The starting design was a nanobody directed at a DUF952 domain-containing protein from Micromonosporaceae.

Target: MLIYKILLPAEWAEFESAGRFDGSPFDHSSGFIHCSSRAQVGATALRFFAQEPALVVVALDAGLLGAAVRWEDTSDGGSFPHVYSALPRDAVVAVHHVPGASSVDDVLGRG

Starting design: DVQLQASGGGSVQAGGSLRLSCVASQNIYIFELLGWYRQVPGSQRERVALIVDDNIQYAGSVEGRFTISRDNAKNSIYLQMNNLKPEDSAVYYCRAVNSGEYWGQGTQVTVSS

Here is the predicted structure of the unmutated complex.
């Protein structure tokens, strides 16, 4: 199963260089890395990243993440994939450079 | 249950070409990820070429030389490998992912200098 992480371009640059992603400041405050399903990622981008001029959306192999992935209900409803570990570069199966939150679903396709 | 059958491997001299095929036992449009990995003895399987959410991704070492494609009517994906190099020698595995994960049995590619 694939899950998706929305990154700022600088976060992707650090992730690619370091070989791992330890989480955004918001992820650290939550205690896990916030990810989305394909059906959720477009709306998540619009809700939290509407002001960003560019994004990087990565597709992750949840099978490689294993038990670190937990699907948990949020106060807003719905179940979201939360990752209780750093993201290894080897789990990334696609990298999408997106010119803003409203373009996420079009750039990723298969919506 | 989904089964994948890989074929098209063989021996070729450097600079040559091969075309790998992978046939699925059901419709391939249901998979979020389709693609090819390779493995040399003693190493982990590595990504070669993937179709992820209908977008194509290549490992840097094969970009410009390899082309992945699919034919939904034949439930098949292909890997056209051009300008082959000895470092491309490996067992090539096809993979499909949705709620489950499925691997082909592998097909050996050997490139001699």
């Amino acid at each position: 199963m694939l899950i998706y992480k929305i990154l700022l371009p600088a976060e992707w640059a650090e992730f690619e260089s370091a070989g791992r992603f330890d989480g955004s400041p918001f992820d650290h405050s939550s205690g896990f890395i916030h990810c989305s399903s394909r059906a959720q990622v477009g709306a998540t981008a619009l809700r939290f990243f509407a002001q960003e001029p560019a994004l990087v959306v990565v597709a992750l192999d949840a099978g490689l993440l294993g038990a670190a992935v937990r699907w948990e209900d949020t106060s807003d409803g719905g179940s979201f994939p939360h990752v209780y570990s750093a993201l290894p570069r080897d789990a990334v199966v696609a990298v999408h450079h997106v010119p803003g939150a409203s373009s996420v679903d079009d750039v990723l396709g298969r919506g | 249950d989904v089964q994948l059958q890989a074929s098209g491997g063989g021996s070729v001299q450097a600079g040559g070409s091969l075309r790998l095929s992978c046939v699925a036992s059901q419709n391939i449009y249901i998979f979020e990820l389709l693609g090819w990995y390779r493995q040399v003895p003693g190493s982990q399987r590595e990504r070669v070429a993937l179709i992820v959410d209908d977008n194509i991704q290549y490992a840097g070492s094969v970009e410009g030389r390899f082309t992945i494609s699919r034919d939904n009517a034949k439930n098949s994906i292909y890997l056209q490998m051009n300008n082959l190099k000895p470092e491309d020698s490996a067992v090539y595995y096809c993979r499909a992912v949705n709620s489950g994960e499925y691997w082909g049995q592998g097909t050996q590619v050997t490139v001699s200098s």

All structures and binding effects described here came from computation, not experiment. Residues are numbered sequentially along each chain, not by an antibody scheme.

The binder sat mainly against the target's strands. Its L33, L50 and V52 gathered around target V93, while its E32 and L33 rested on target L2. In CDR2, D53 hydrogen-bonded to target Y4, and N55 reached the backbone of target V107 and L108. In CDR3, R95 formed a salt bridge with target D61.

## Step 1: D53->S

D53->S in CDR2 was predicted to disfavor binding. The aspartate had hydrogen-bonded to and packed against target Y4, and the variant had no reliable pose. Serine may have been too short to do the same job.

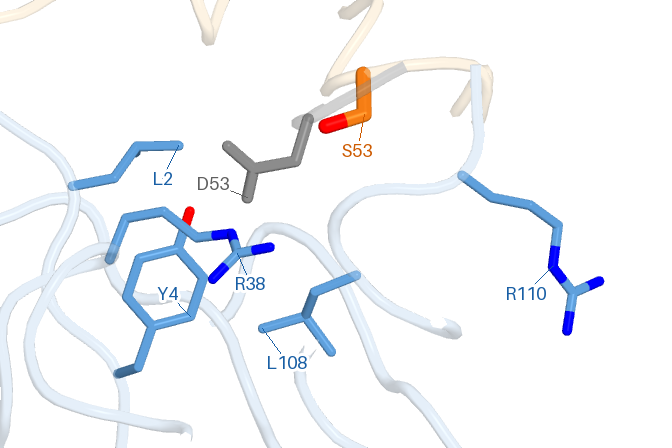
D53->S near target Y4, R38 and L108, with the old side chain gray, the new one orange and target residues blue. The close-ups each come from a single predicted structure, whose polar contacts are dashed; the text follows the consensus of the predictions, so the two can differ.

## Step 2: E32->Y

E32->Y in CDR1 impaired predicted binding. The glutamate had lain against target L2, and with tyrosine the binder could not be placed with confidence. A rigid ring may have fitted poorly where a flexible acid had sat.

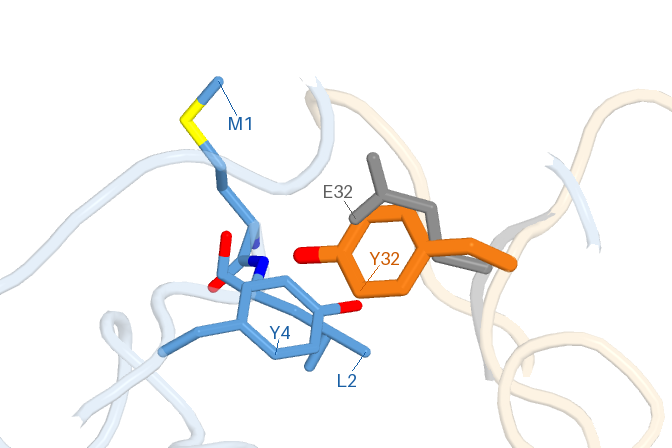
E32->Y near target M1, L2 and Y4, with the variant laid onto the earlier pose.

## Step 3: F31->Y

For F31->Y, binding was expected to be on par with that of the starting design, which remained the current lead. This CDR1 phenylalanine had no steady target contact, and tyrosine only grazed target R110.

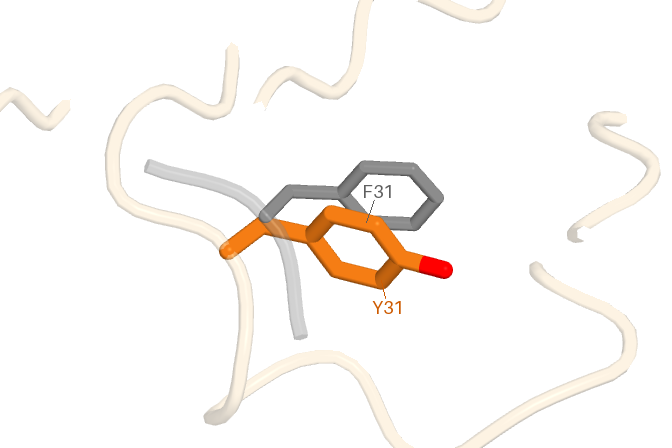
F31->Y, with no target residue close enough to be drawn.

## Step 4: R95->G

With R95->G, the binder was modelled to grip the target less well. Glycine removed the CDR3 salt bridge to target D61, and no dependable pose emerged, suggesting that the charge pair helped to anchor the binder.

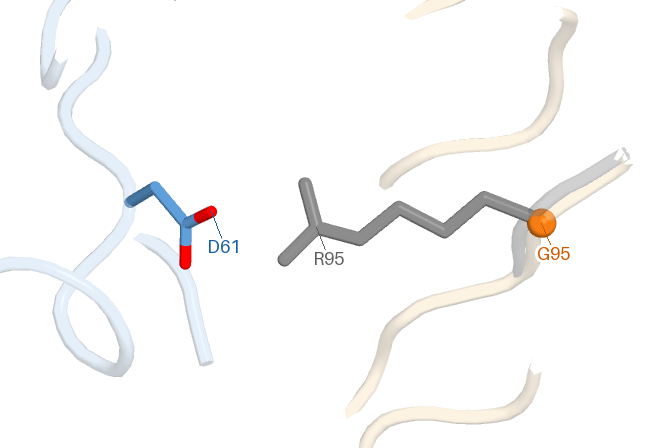
R95->G near target D61, with the variant laid onto the earlier pose.

## Step 5: Y29->E/E32->L

Y29->E/E32->L raised a flag for a predicted loss of affinity. In CDR1, Y29 had made no steady contact, whereas E32 had touched target L2. Leucine might seem a natural partner for L2, but the pose became uncertain, and neither edit could be blamed alone.

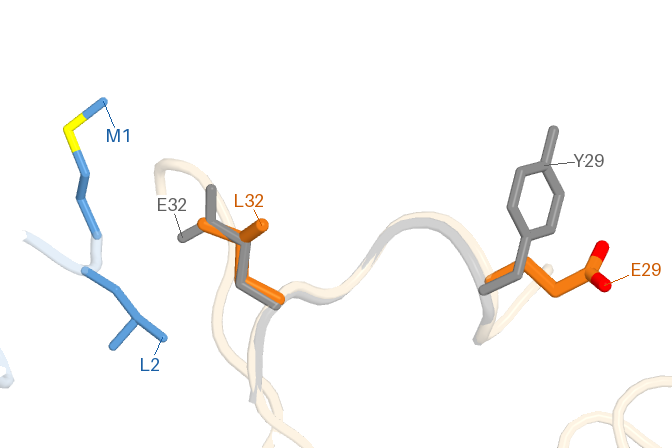
Y29->E/E32->L near target M1 and L2, with the variant laid onto the earlier pose.

## Step 6: I30->E/N55->Q

I30->E/N55->Q appeared to improve modelled binding, and the variant became the current lead. CDR1 position 30 made no steady contact before or after. In CDR2, the longer Q55 gave up the backbone bonds to target V107 and L108 and hydrogen-bonded to target H96. Binder D53 also engaged H96, and binder Q57 traded packing on target A94 for a bond to the V93 backbone. The contacts pointed toward Q55, but the edits were not tested separately.

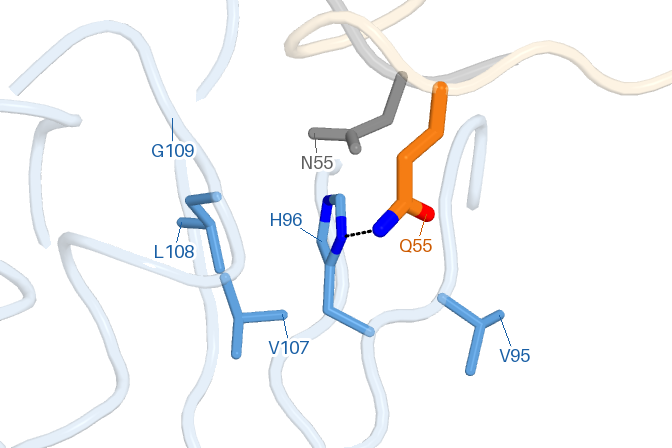
N55->Q near target V95, H96, V107 and L108.

## Step 7: Q57->V

Q57->V in CDR2 had a neutral influence on predicted binding and was not kept. Valine lost the backbone bond to target V93 and only brushed that residue. Binder R47 gained contacts with target D90 and V93, while binder Q55 moved its hydrogen bond from target H96 to the V95 backbone. Gains and losses may have cancelled.

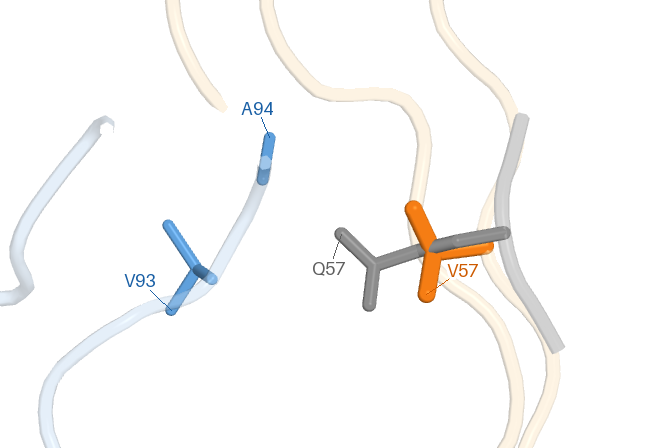
Q57->V near target V93 and A94.

## Step 8: L50->A

L50->A in CDR2 impaired computed binding. Leucine had packed against target V93, and the alanine variant found no trustworthy pose. The smaller side chain probably left a gap in the nonpolar cluster around V93.

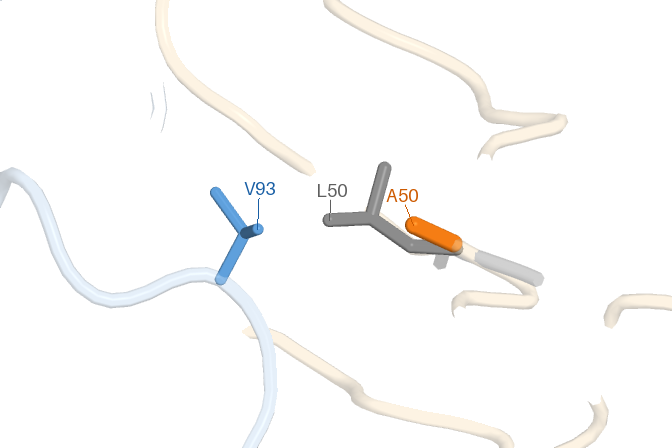
L50->A near target V93.

## Step 9: Q57->D

For Q57->D, binding was expected to be weaker than the current lead's. Glutamine had hydrogen-bonded to the backbone of target V93, and with aspartate the pose was unresolved. Since valine had been tolerated, the likelier problem was a charge beside nonpolar target V93 and A94.

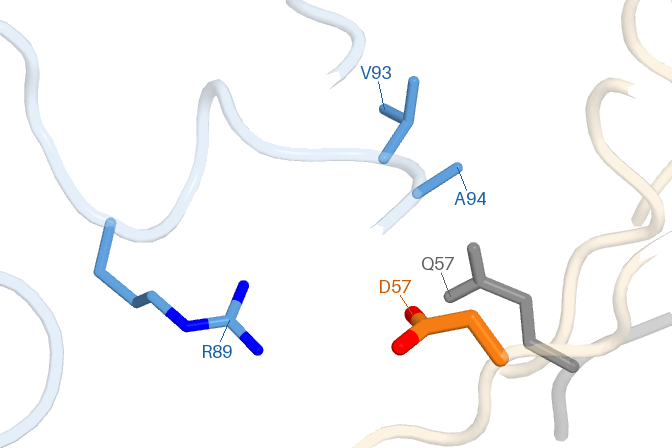
Q57->D near target R89, V93 and A94.

## Step 10: R95->N

With R95->N, the predicted grip was far worse, and the binder had no convincing placement. Asparagine is polar but lacks arginine's reach and charge. As with glycine, the lost salt bridge to target D61 was the probable cause.

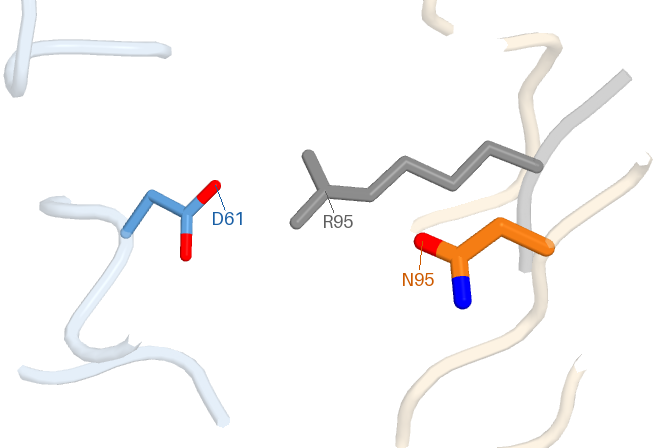
R95->N near target D61.

## Step 11: F31->L/N98->Y

F31->L/N98->Y was flagged for a predicted drop in affinity, with an uncertain pose. F31 in CDR1 had no steady contact, and N98 in CDR3 had only skimmed target M1. These sparse contacts did not explain the result.

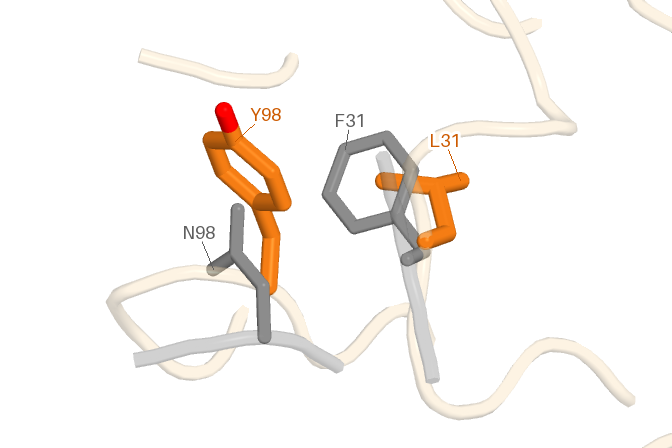
F31->L/N98->Y, with no target residue close enough to be drawn.

## Step 12: F31->I/D53->I

F31->I/D53->I appeared to impair modelled binding severely, leaving no reliable pose. D53 had hydrogen-bonded to target Y4 and H96, which an isoleucine side chain cannot do. That was a plausible cause, although the loss of the F31 ring may have contributed.

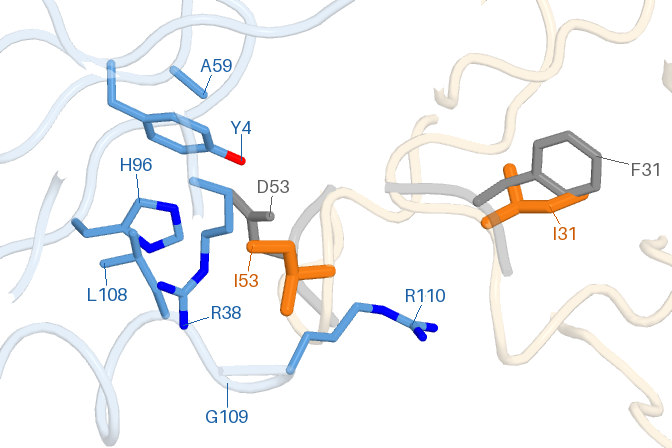
F31->I/D53->I near target Y4, H96 and L108, with the variant laid onto the earlier pose.

## Step 13: F31->V/V52->N

F31->V/V52->N was predicted to disfavor binding strongly, and the binder could not be confidently positioned. V52 in CDR2 had packed against target V93 and A94, a nonpolar patch that would be expected to suit an amide poorly. The share due to F31->V was unknown.

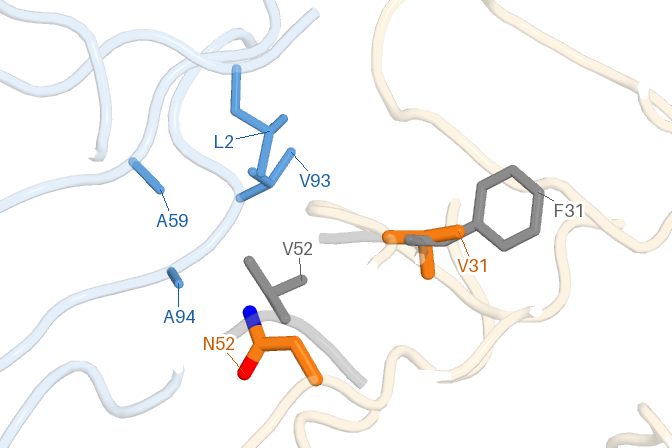
F31->V/V52->N near target L2, V93 and A94, with the variant laid onto the earlier pose.

## Step 14: D53->N

D53->N greatly improved predicted binding and gave the new current lead. Asparagine kept the hydrogen bond to target Y4 and packed against target L108, leaving H96. Binder E32 gained a bond to Y4, and binder Q55 switched from H96 to the target V95 backbone. The gain came despite a lost salt bridge between binder D54 and target R110. The site seemed to prefer aspartate's size and polarity without its charge, a combination that neither serine nor isoleucine offered.

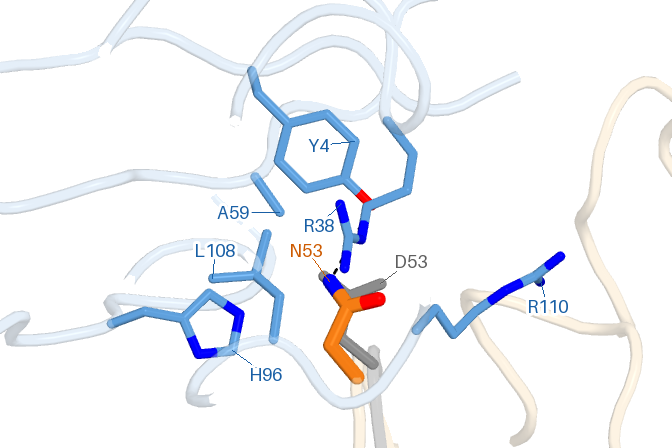
D53->N near target Y4, H96, L108 and R110.

## Step 15: E101->T

For E101->T in CDR3, binding was expected to be weaker than the current lead's. The edit removed a like charge near target D61, but threonine made only glancing contact with target M1, D61 and G63, and the pose shifted. Binder E32 lost its contacts with target Y4 and R38, and binder N53 left target L108. These losses may have outweighed any relief of repulsion.

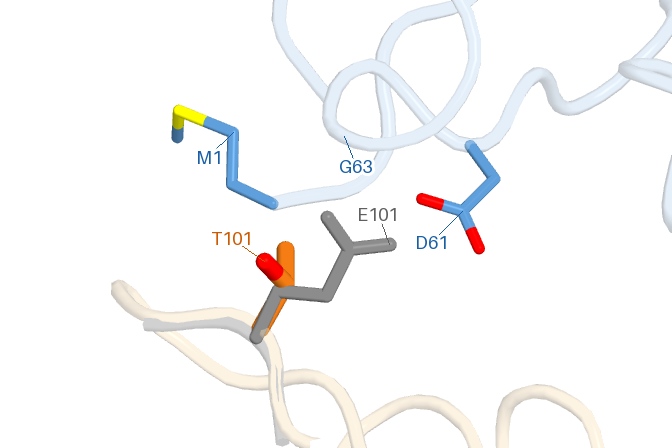
E101->T near target M1, D61 and G63, with the old binder laid onto the new pose.

## Step 16: V97->M

With V97->M in CDR3, the modelled grip was far worse. Both side chains packed against target M1 and L2. Binder Q55 traded its bond to the target V95 backbone for one to H96, and binder R47 came near the like-charged target R89. These changes hardly explained so large a loss, though methionine may have been too long for the space.

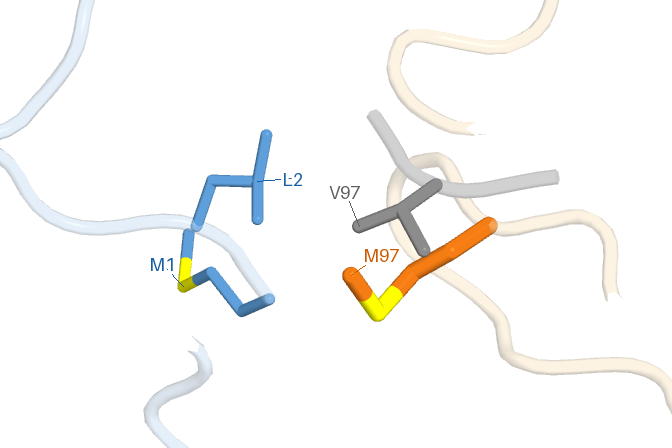
V97->M near target M1 and L2.

## Step 17: Q57->V

Q57->V was flagged for a predicted gain in affinity and was kept. Glutamine had been making only faint contact with target V93, A94 and V95, whereas valine packed against A94. Binder N53 gained packing on target Y4 and binder Q55 regained its bond to target H96, although binder L50 lost its packing on V93. The same edit had been neutral in step 7, with aspartate at position 53, so its value apparently depended on that neighbor.

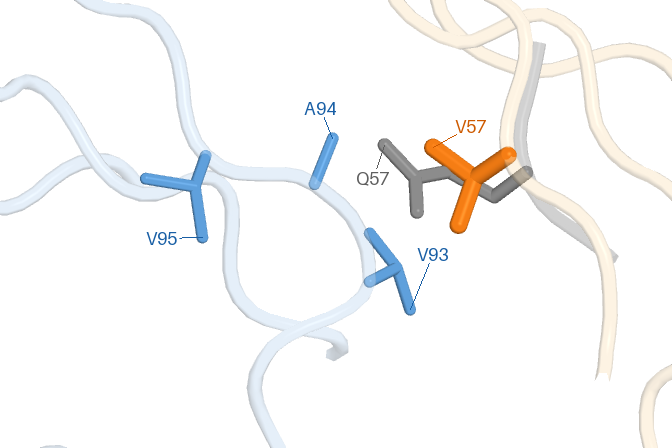
Q57->V near target V93, A94 and V95.

## The final design

The best design carried I30->E/D53->N/N55->Q/Q57->V. It had a confidently modelled interface and was predicted to bind far better than the starting design.

Final design: DVQLQASGGGSVQAGGSLRLSCVASQNIYEFELLGWYRQVPGSQRERVALIVNDQIVYAGSVEGRFTISRDNAKNSIYLQMNNLKPEDSAVYYCRAVNSGEYWGQGTQVTVSS

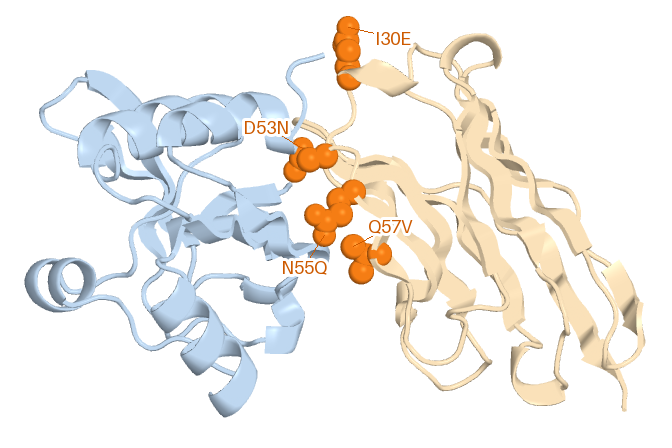
The final complex, with the target pale blue, the binder pale orange and side chains that differ from the start as orange spheres.

## What this target wants from a binder

The predictions favored nonpolar cover for the target's L2, V93 and A94, supplied by binder L33, V52 and V57, with a compact valine at binder position 97 against target M1 and L2. Around this patch they favored polar partners: a neutral amide at 53 for target Y4 and H96, glutamine at 55 for H96 and the V95 backbone, and glutamate at 32 for Y4. Binder R95 supplied the long, positive side chain for target D61, and framework R47 bonded to the backbone of target D90 and V92.

The predictions argued against removing R95, shrinking L50, or placing serine at 53, aspartate at 57, tyrosine at 32 or methionine at 97. Threonine at 101 also fared worse, even though it removed a like charge. Asparagine at 52, isoleucine at 53 and the loss of the ring at 31 were disfavored too, but only in paired edits, so the case against each was less certain.